Minibinder design against a Terrabacteria group transposase

The target is a transposase from the Terrabacteria group, possibly a single domain of it.

Target sequence: MGIIFIDQSKLYIRDYVTEGERRKYSFHWQDKDNRLIIRWDNARHWPSVSTFPHHKHIGDKKAVSASNETGLKDVLGTIRDAILKVNRA

Starting binder: QNFFKKLYKFLLEFPNKDGKKKYFLAYVRAESDSESSRRILKKVIKIFYSFYEEAKKRGEDFELRIEKLQ

In silico complex, binder last:
């Protein structure tokens, strides 16, 4: 499932329930050149993050960040705010 | 990948303090006509309507348009 925004950035959405009733999600937001802006996901690779298993990857940073945005509404709100901020300029 | 199987245009337009307009415009694509894609699409549309309701509560005069393209 994909969304293209006015700035030609794109969001790819995966959000499903696996075996054992665990929710898995990935929200991948990339710019017009397909470079990562933010990817939110809950893959269980980062046990030291305070919001484990929830985390986000920002740009080309190697370290992950804590994420309180675990749902599509939070993610779309973040993108909306970023787009509206640029459009004011 | 085929991003154009189901395409919706979503426009949320806000006036700003300088008389210039703000835009949140998105083209939403379902990759397939599956139940999971339809479920996610419905959720996205509900979220965009909630953004409209939030702005309306703040007394912002704006327009919401949703169009199915193709």
């Amino acid at each position: 499932m994909g969304i293209i925004f006015i700035d030609q950035s794109k969001l790819y959405i995966r959000d499903y329930v696996t075996e054992g009733e665990r929710r898995k999600y990935s929200f991948h937001w990339q710019d017009k050149d397909n470079r990562l802006i933010i990817r939110w996901d809950n893959a269980r690779h980062w046990p030291s993050v305070s919001t484990f298993p929830h985390h986000k990857h920002i740009g080309d940073k190697k370290a992950v960040s804590a994420s309180n945005e675990t749902g599509l509404k939070d993610v779309l709100g973040t993108i909306r705010d970023a787009i509206l901020k640029v459009n004011r300029a | 990948q085929n991003f154009f199987k189901k395409l919706y245009k979503f426009l949320l337009e806000f006036p700003n303090k300088d008389g210039k307009k703000k835009y949140f415009l998105a083209y939403v694509r379902a990759e397939s006509d599956s139940e999971s894609s339809r479920r996610i699409l419905k959720k996205v549309i509900k979220i965009f309507y909630s953004f409209y309701e939030e702005a309306k509560k703040r007394g912002e005069d704006f327009e919401l348009r949703i169009e199915k393209l193709q």

All structures and binding changes here come from computation, not experiment.

The first candidate is Y23->W/R29->K/I47->V. In the starting binder, our initial reference, Y23 rests on target I6 and hydrogen-bonds to N87, R29 pairs its backbone with target G2, and I47 lies against target L72, K73 and L76. Computed binding is essentially unchanged, so the reference stays. W23 only grazes the target, K29 keeps the pairing and reaches target I4, and V47 retains isoleucine's partners. This helical patch apparently accepts a smaller branched hydrophobe.

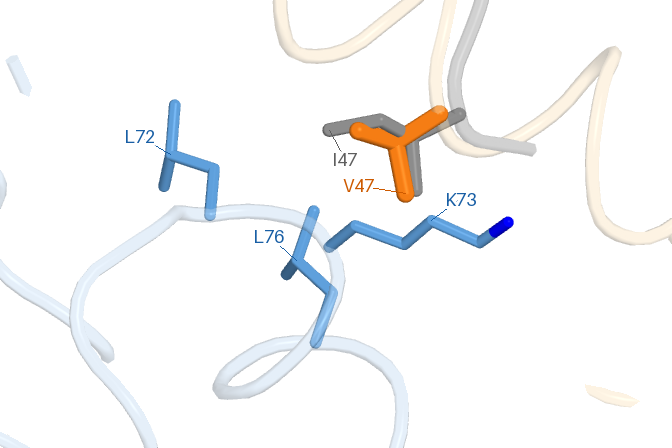
Binder I47->V beside target L72, K73 and L76, with the old side chain gray, the new one orange and target residues blue. The close-ups each come from a single predicted structure, whose polar contacts are dashed; only those that persist from model to model count as bonds in the text.

Next comes K17->R/R39->H. Loop residue K17 has no lasting target contact, while helical R39 hydrogen-bonds to the backbone of target D15. The candidate matches the reference in silico and is set aside. Neither new residue engages the target, which suggests that the R39 bond contributes little.

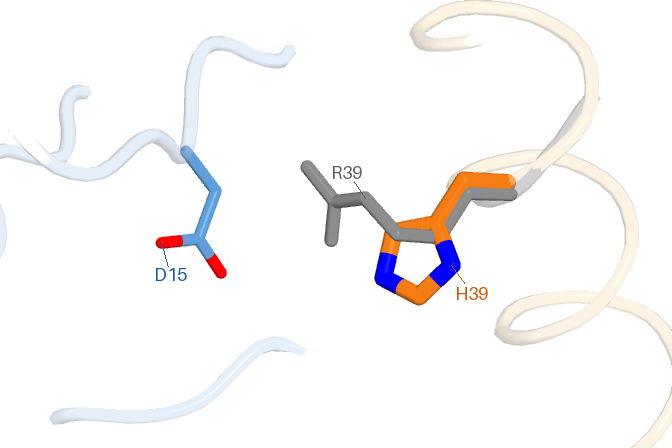
Binder R39->H with target D15.

F3->L/A30->V changes a loop residue that brushes target Y12 and a strand residue that brushes target M1. By the model, binding is about as likely as before, and neither substitution is kept. Both light contacts disappear, as does the packing of binder E31 on target M1; all are probably peripheral.

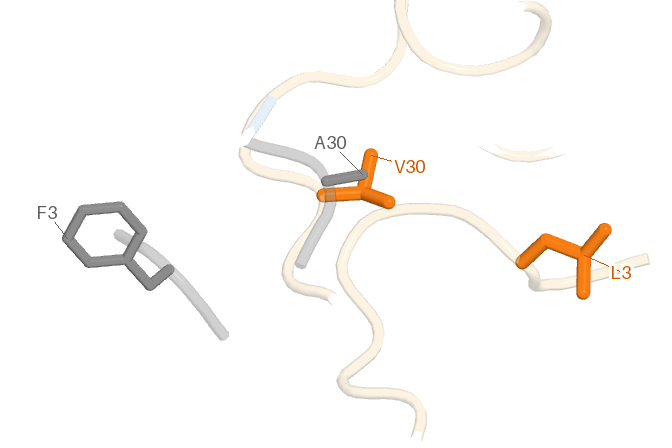
F3->L and A30->V, with the old binder laid onto the new pose and no target residue near enough to draw.

In A26->L/S50->N/F51->G, strand residue A26 sits against target F5, S50 skims target K73, and F51 covers K73, L76, G77 and R80 on the target helix. Computed binding drops sharply, and the candidate is discarded. The model cannot place this binder with confidence, so there are no new contacts to read. F51->G is the likeliest cause, since it removes a broad aromatic surface and puts flexible glycine in a helix, but the substitutions are not separated.

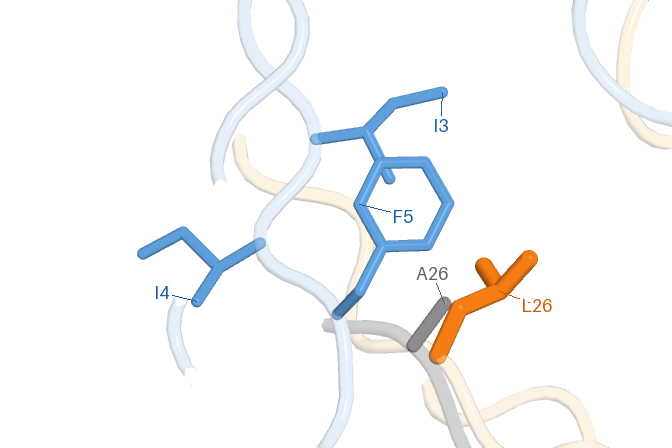
Binder A26->L near target I3, I4 and F5.

A30->F/K43->E alters A30, at the fringe of target M1, and helical K43, which lightly touches target D15 and L72. Predicted binding holds level, leaving the reference in place. F30 settles against target M1 and E43 against L72, but this extra packing seems to earn little here.

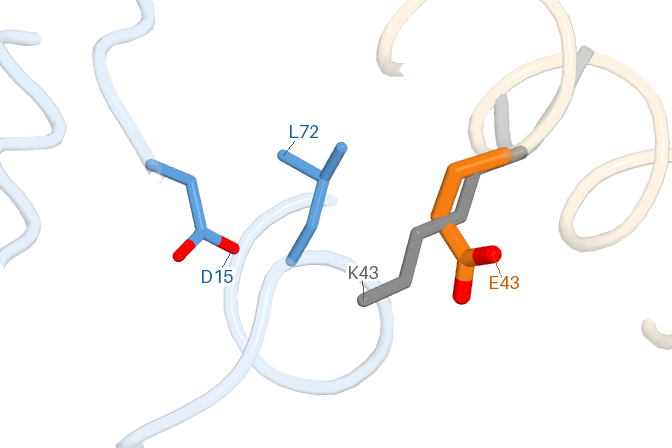
Binder K43->E with target D15 and L72.

The following candidate is N16->F/A26->R/S50->A. N16 grazes target R88, A26 contacts target F5, and S50 grazes target K73. It performs much like the reference in silico and is not retained. F16 lies on target N87 and R88, R26 pairs its backbone with target I4, and A50 still skims K73. The backbone bond to target I6 passes from binder L25 to F24, so the strand may accommodate arginine by shifting. Neither A26 nor S50 appears essential, adding to the suspicion about F51->G.

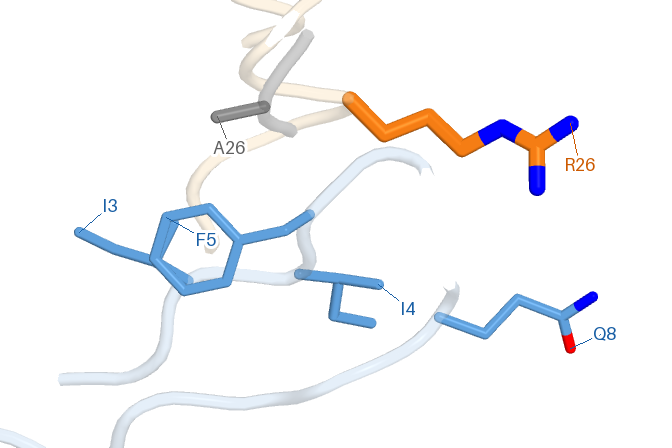
Binder A26->R among target I3, I4, F5 and Q8.

K21->N/I40->G/E54->N replaces K21, which has no stable contact, I40, which nestles against target M1 and I13, and E54, which forms salt bridges with target K73 and R80. This candidate is predicted to bind more weakly and is dropped. G40 only brushes M1, and neither asparagine holds the target. Lost packing, a looser helix and lost charge pairing could each contribute, evidently outweighing new contacts from binder K43 to target L72 and binder S50 to target K73.

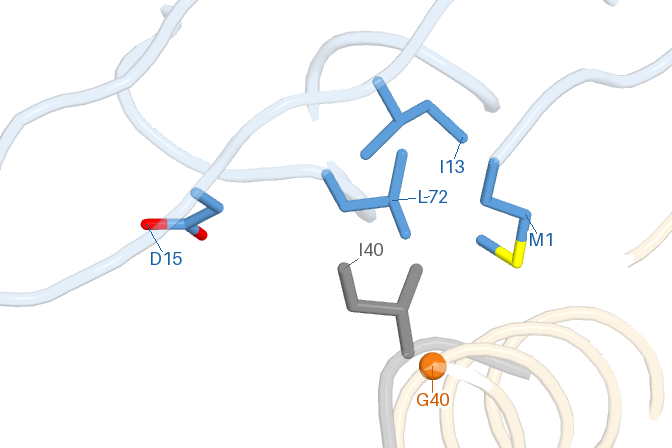
Binder I40->G with target M1, I13, D15 and L72.

In R29->T/S36->E, R29 is backbone-paired with target G2, and helical S36 has no steady partner. The candidate outperforms the reference in silico and replaces it. T29 keeps the pairing, adds a hydrogen bond to the G2 backbone and leans on target I4. E36 lies along target R14 and Y16, making a salt bridge with R14 and a hydrogen bond to the D15 backbone. Threonine suits a strand, and glutamate reaches a positive charge that serine cannot, so either may help.

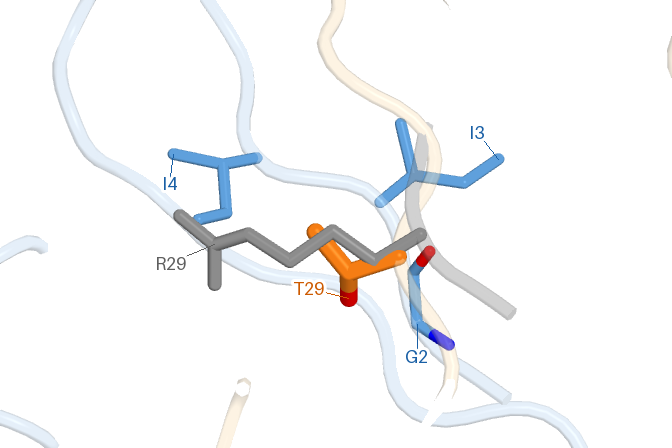
Binder R29->T beside target G2, I3 and I4.

F3->A/K43->R is built on this new reference, where F3 contacts target I4 and K10, and K43 forms a salt bridge with target D15 while lying near the similarly charged target R23. Computed binding hardly moves, and the candidate is not adopted. A3 makes no lasting contact and R43 merely skims target L72, suggesting that the phenyl ring and the bridge are dispensable.

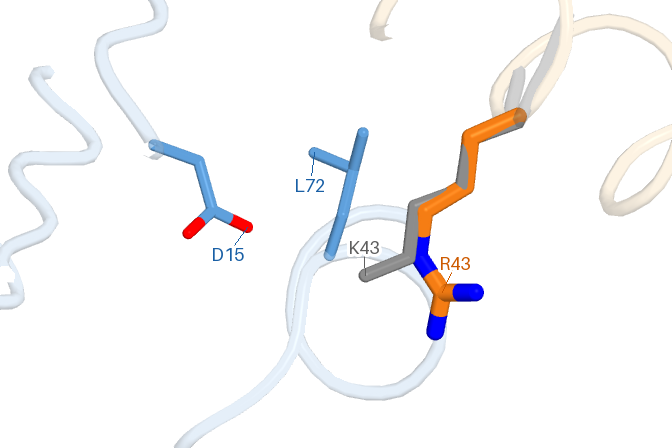
Binder K43->R with target D15 and L72.

Q1->A/F3->W changes the binder's N-terminus, where the Q1 backbone hydrogen-bonds to target Y12 and F3 rests on target I4 and K10. The model finds binding no more or less likely, so the reference stands. A1 loses its contact and W3 moves onto Y12. Such easy exchange of partners suggests a loosely held tail.

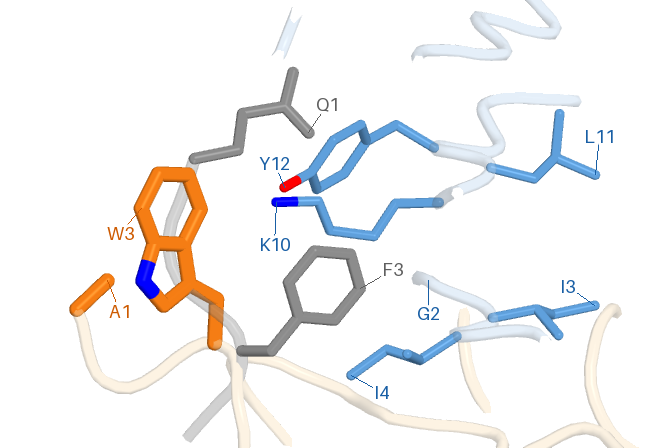
Binder Q1->A and F3->W near target G2, I3, I4, K10, L11 and Y12.

Y23->A/L25->K edits strand residues that both lean on target I6; Y23 also hydrogen-bonds to target N87, and L25 pairs with the I6 backbone. The result is a tie in silico, and neither is carried forward. A23 only brushes target I6, L84 and N87, while K25 preserves both the pairing and the packing. Lysine's long hydrocarbon stem can plausibly stand in for leucine.

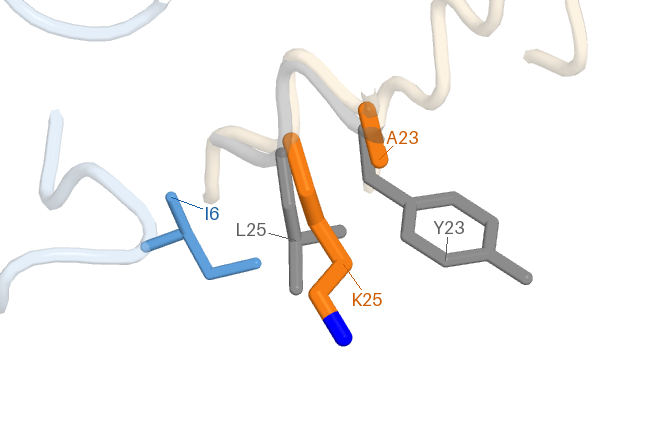
Binder Y23->A and L25->K with target I6.

Q1->A/Y27->L involves Q1, bonded through its backbone to target Y12, and Y27, backbone-paired with target I4. Predicted binding stays about the same, as does the reference. A1 lets go and binder T29 stops packing on I4, but L27 maintains the pairing. Position 27 seems to contribute mainly through its main chain.

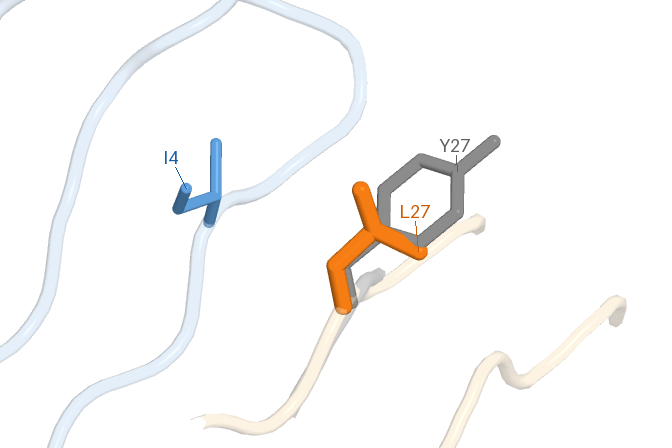
Binder Y27->L with target I4.

Y23->I/K43->E revisits Y23, with its contacts to target I6 and N87, and K43, bridged to target D15 near target R23. Computed binding goes up, and this becomes the reference. I23 lightly touches target I6, I83 and L84, while E43 rests on target L72 without the bridge. Isoleucine may favor the strand, and glutamate removes a positive charge near R23. However, K43->E gave no gain alongside A30->F earlier, and these sparse contacts do not settle the cause.

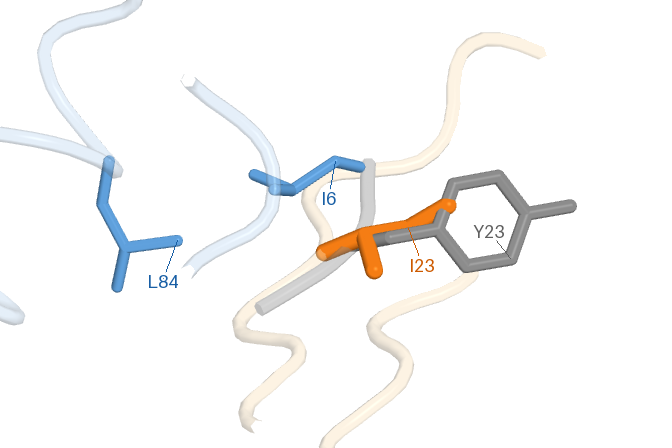
Binder Y23->I with target I6 and L84.

In I40->T/L41->F/Q70->N, I40 sits against target M1 and I13, L41 grazes M1, and C-terminal Q70 has no steady contact. The candidate underperforms in silico and is rejected. T40, F41 and N70 largely reproduce the old contacts. Elsewhere, binder V44 gains packing on target M1 and I3, while binder V28 leaves I3 and binder S50 loses a hydrogen bond to target K73. The interface may have shifted unfavorably, but no single substitution can be blamed.

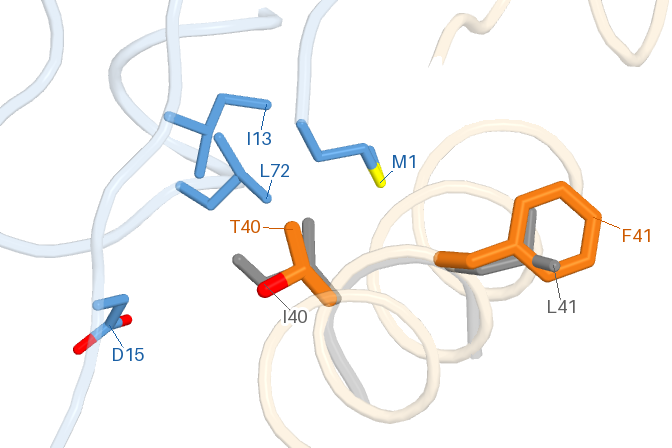
Binder I40->T and L41->F with target M1, I13, D15 and L72.

F3->P/I40->T/F62->P combines the same substitution at I40, next to target M1 and I13, with changes to loop phenylalanines that have no stable target contact in this reference. It is predicted to bind far more tightly and takes over as the reference. T40 keeps isoleucine's partners, neither proline engages the target, and binder E54 loses its bridge to target R80. The contacts do not explain the gain. Since I40->T also appeared in the previous candidate, stiffening of the loops by proline is a plausible, unproven reason.

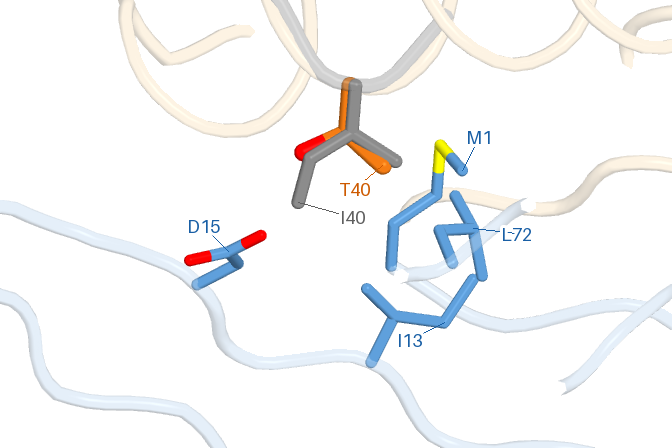
Binder I40->T with target M1, I13, D15 and L72.

D33->S/V44->T changes a loop residue with no target partner and a helix residue that skims target M1, I3 and L72. Computed binding is about level, and the candidate is passed over. S33 stays clear, T44 keeps the light contacts and also brushes target L76, and binder V28 comes off target I3. Threonine's resemblance to valine in shape probably suffices here.

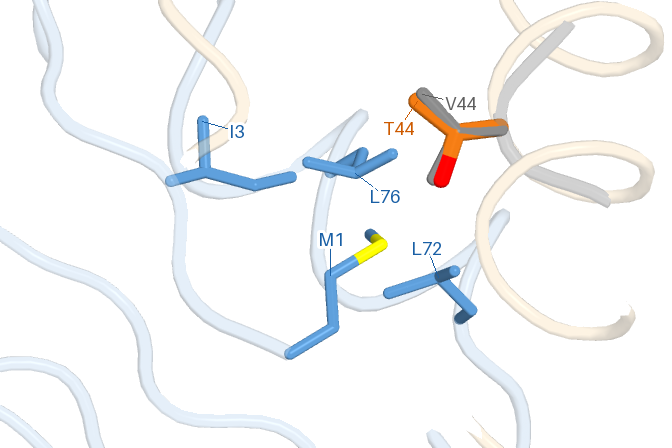
Binder V44->T among target M1, I3, L72 and L76.

In Q1->Y/F14->Q/S37->N, Q1 grazes target N34, strand residue F14 rests on target L84, and helical S37 grazes target M1. By the model, the likelihood of binding is similar, so nothing is kept. Y1 and Q14 have no lasting contacts, whereas N37 lies against M1 and hydrogen-bonds to its backbone. The gain and losses may cancel, or all may be minor.

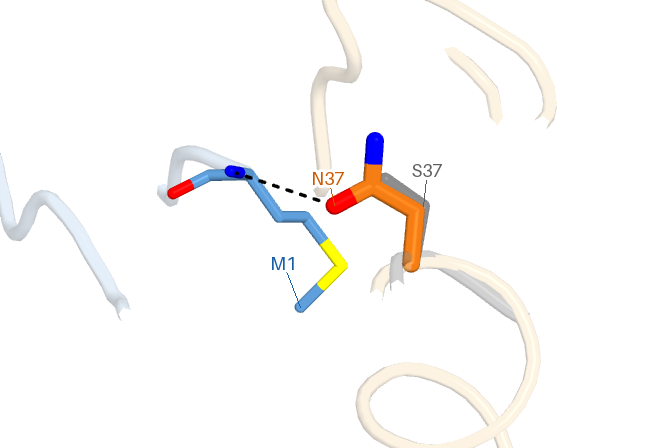
Binder S37->N with target M1.

F14->A/A30->F/L41->F replaces F14, on target L84, A30, now without a steady contact, and L41, at the edge of target M1. This candidate is more likely to bind, by the model, and becomes the reference. A14 leaves L84, F30 covers M1, and F41 still only brushes it. Binder F24 exchanges target I83 for L76 and I79, while binder L25 and T29 give up hydrogen bonds to the backbones of target I6 and G2, respectively. Neither new phenylalanine brought a gain in its earlier combination, so the benefit may depend on joint repacking.

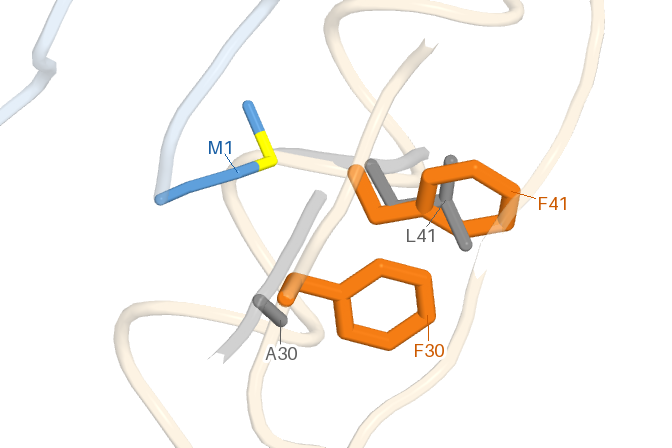
Binder A30->F and L41->F with target M1.

That candidate is the best overall and far outperforms the starting binder in silico, with a confidently modelled interface. It carries F3->P/F14->A/Y23->I/R29->T/A30->F/S36->E/I40->T/L41->F/K43->E/F62->P.

Final binder: QNPFKKLYKFLLEAPNKDGKKKIFLAYVTFESDSEESRRTFKEVIKIFYSFYEEAKKRGEDPELRIEKLQ

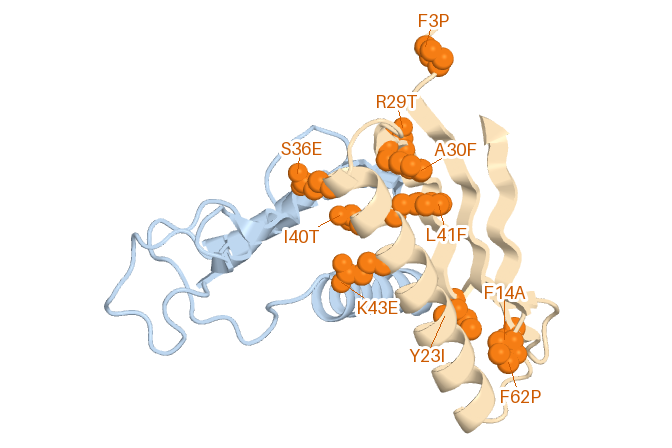
The final complex, with the target pale blue, the binder pale orange and side chains that differ from the start as orange spheres.

The predictions favor a binder that pairs a strand with the target's N-terminal strand and lays a helix against target L72 to R80. Binder positions 27 and 29 supply backbone bonds to target I4 and G2, and they tolerate different side chains, as do positions 25 and 26. Hydrophobic packing comes from binder F24 on target F5, L76, I79 and R80, from V28 and F30 around target M1, and from isoleucine or valine at 47. Binder F51 appears central, and position 40 seems to need a side chain that reaches target M1 and I13, such as isoleucine or threonine.

Around this core, the favored designs place binder E36 by target R14 and binder E54 by target K73 and R80. Prolines at binder loop positions 3 and 62 accompany the largest predicted gain. The predictions argue against glycine at 40 or 51 and against removing the charge at 54, although every substitution was assessed in combination and its individual effect remains an inference.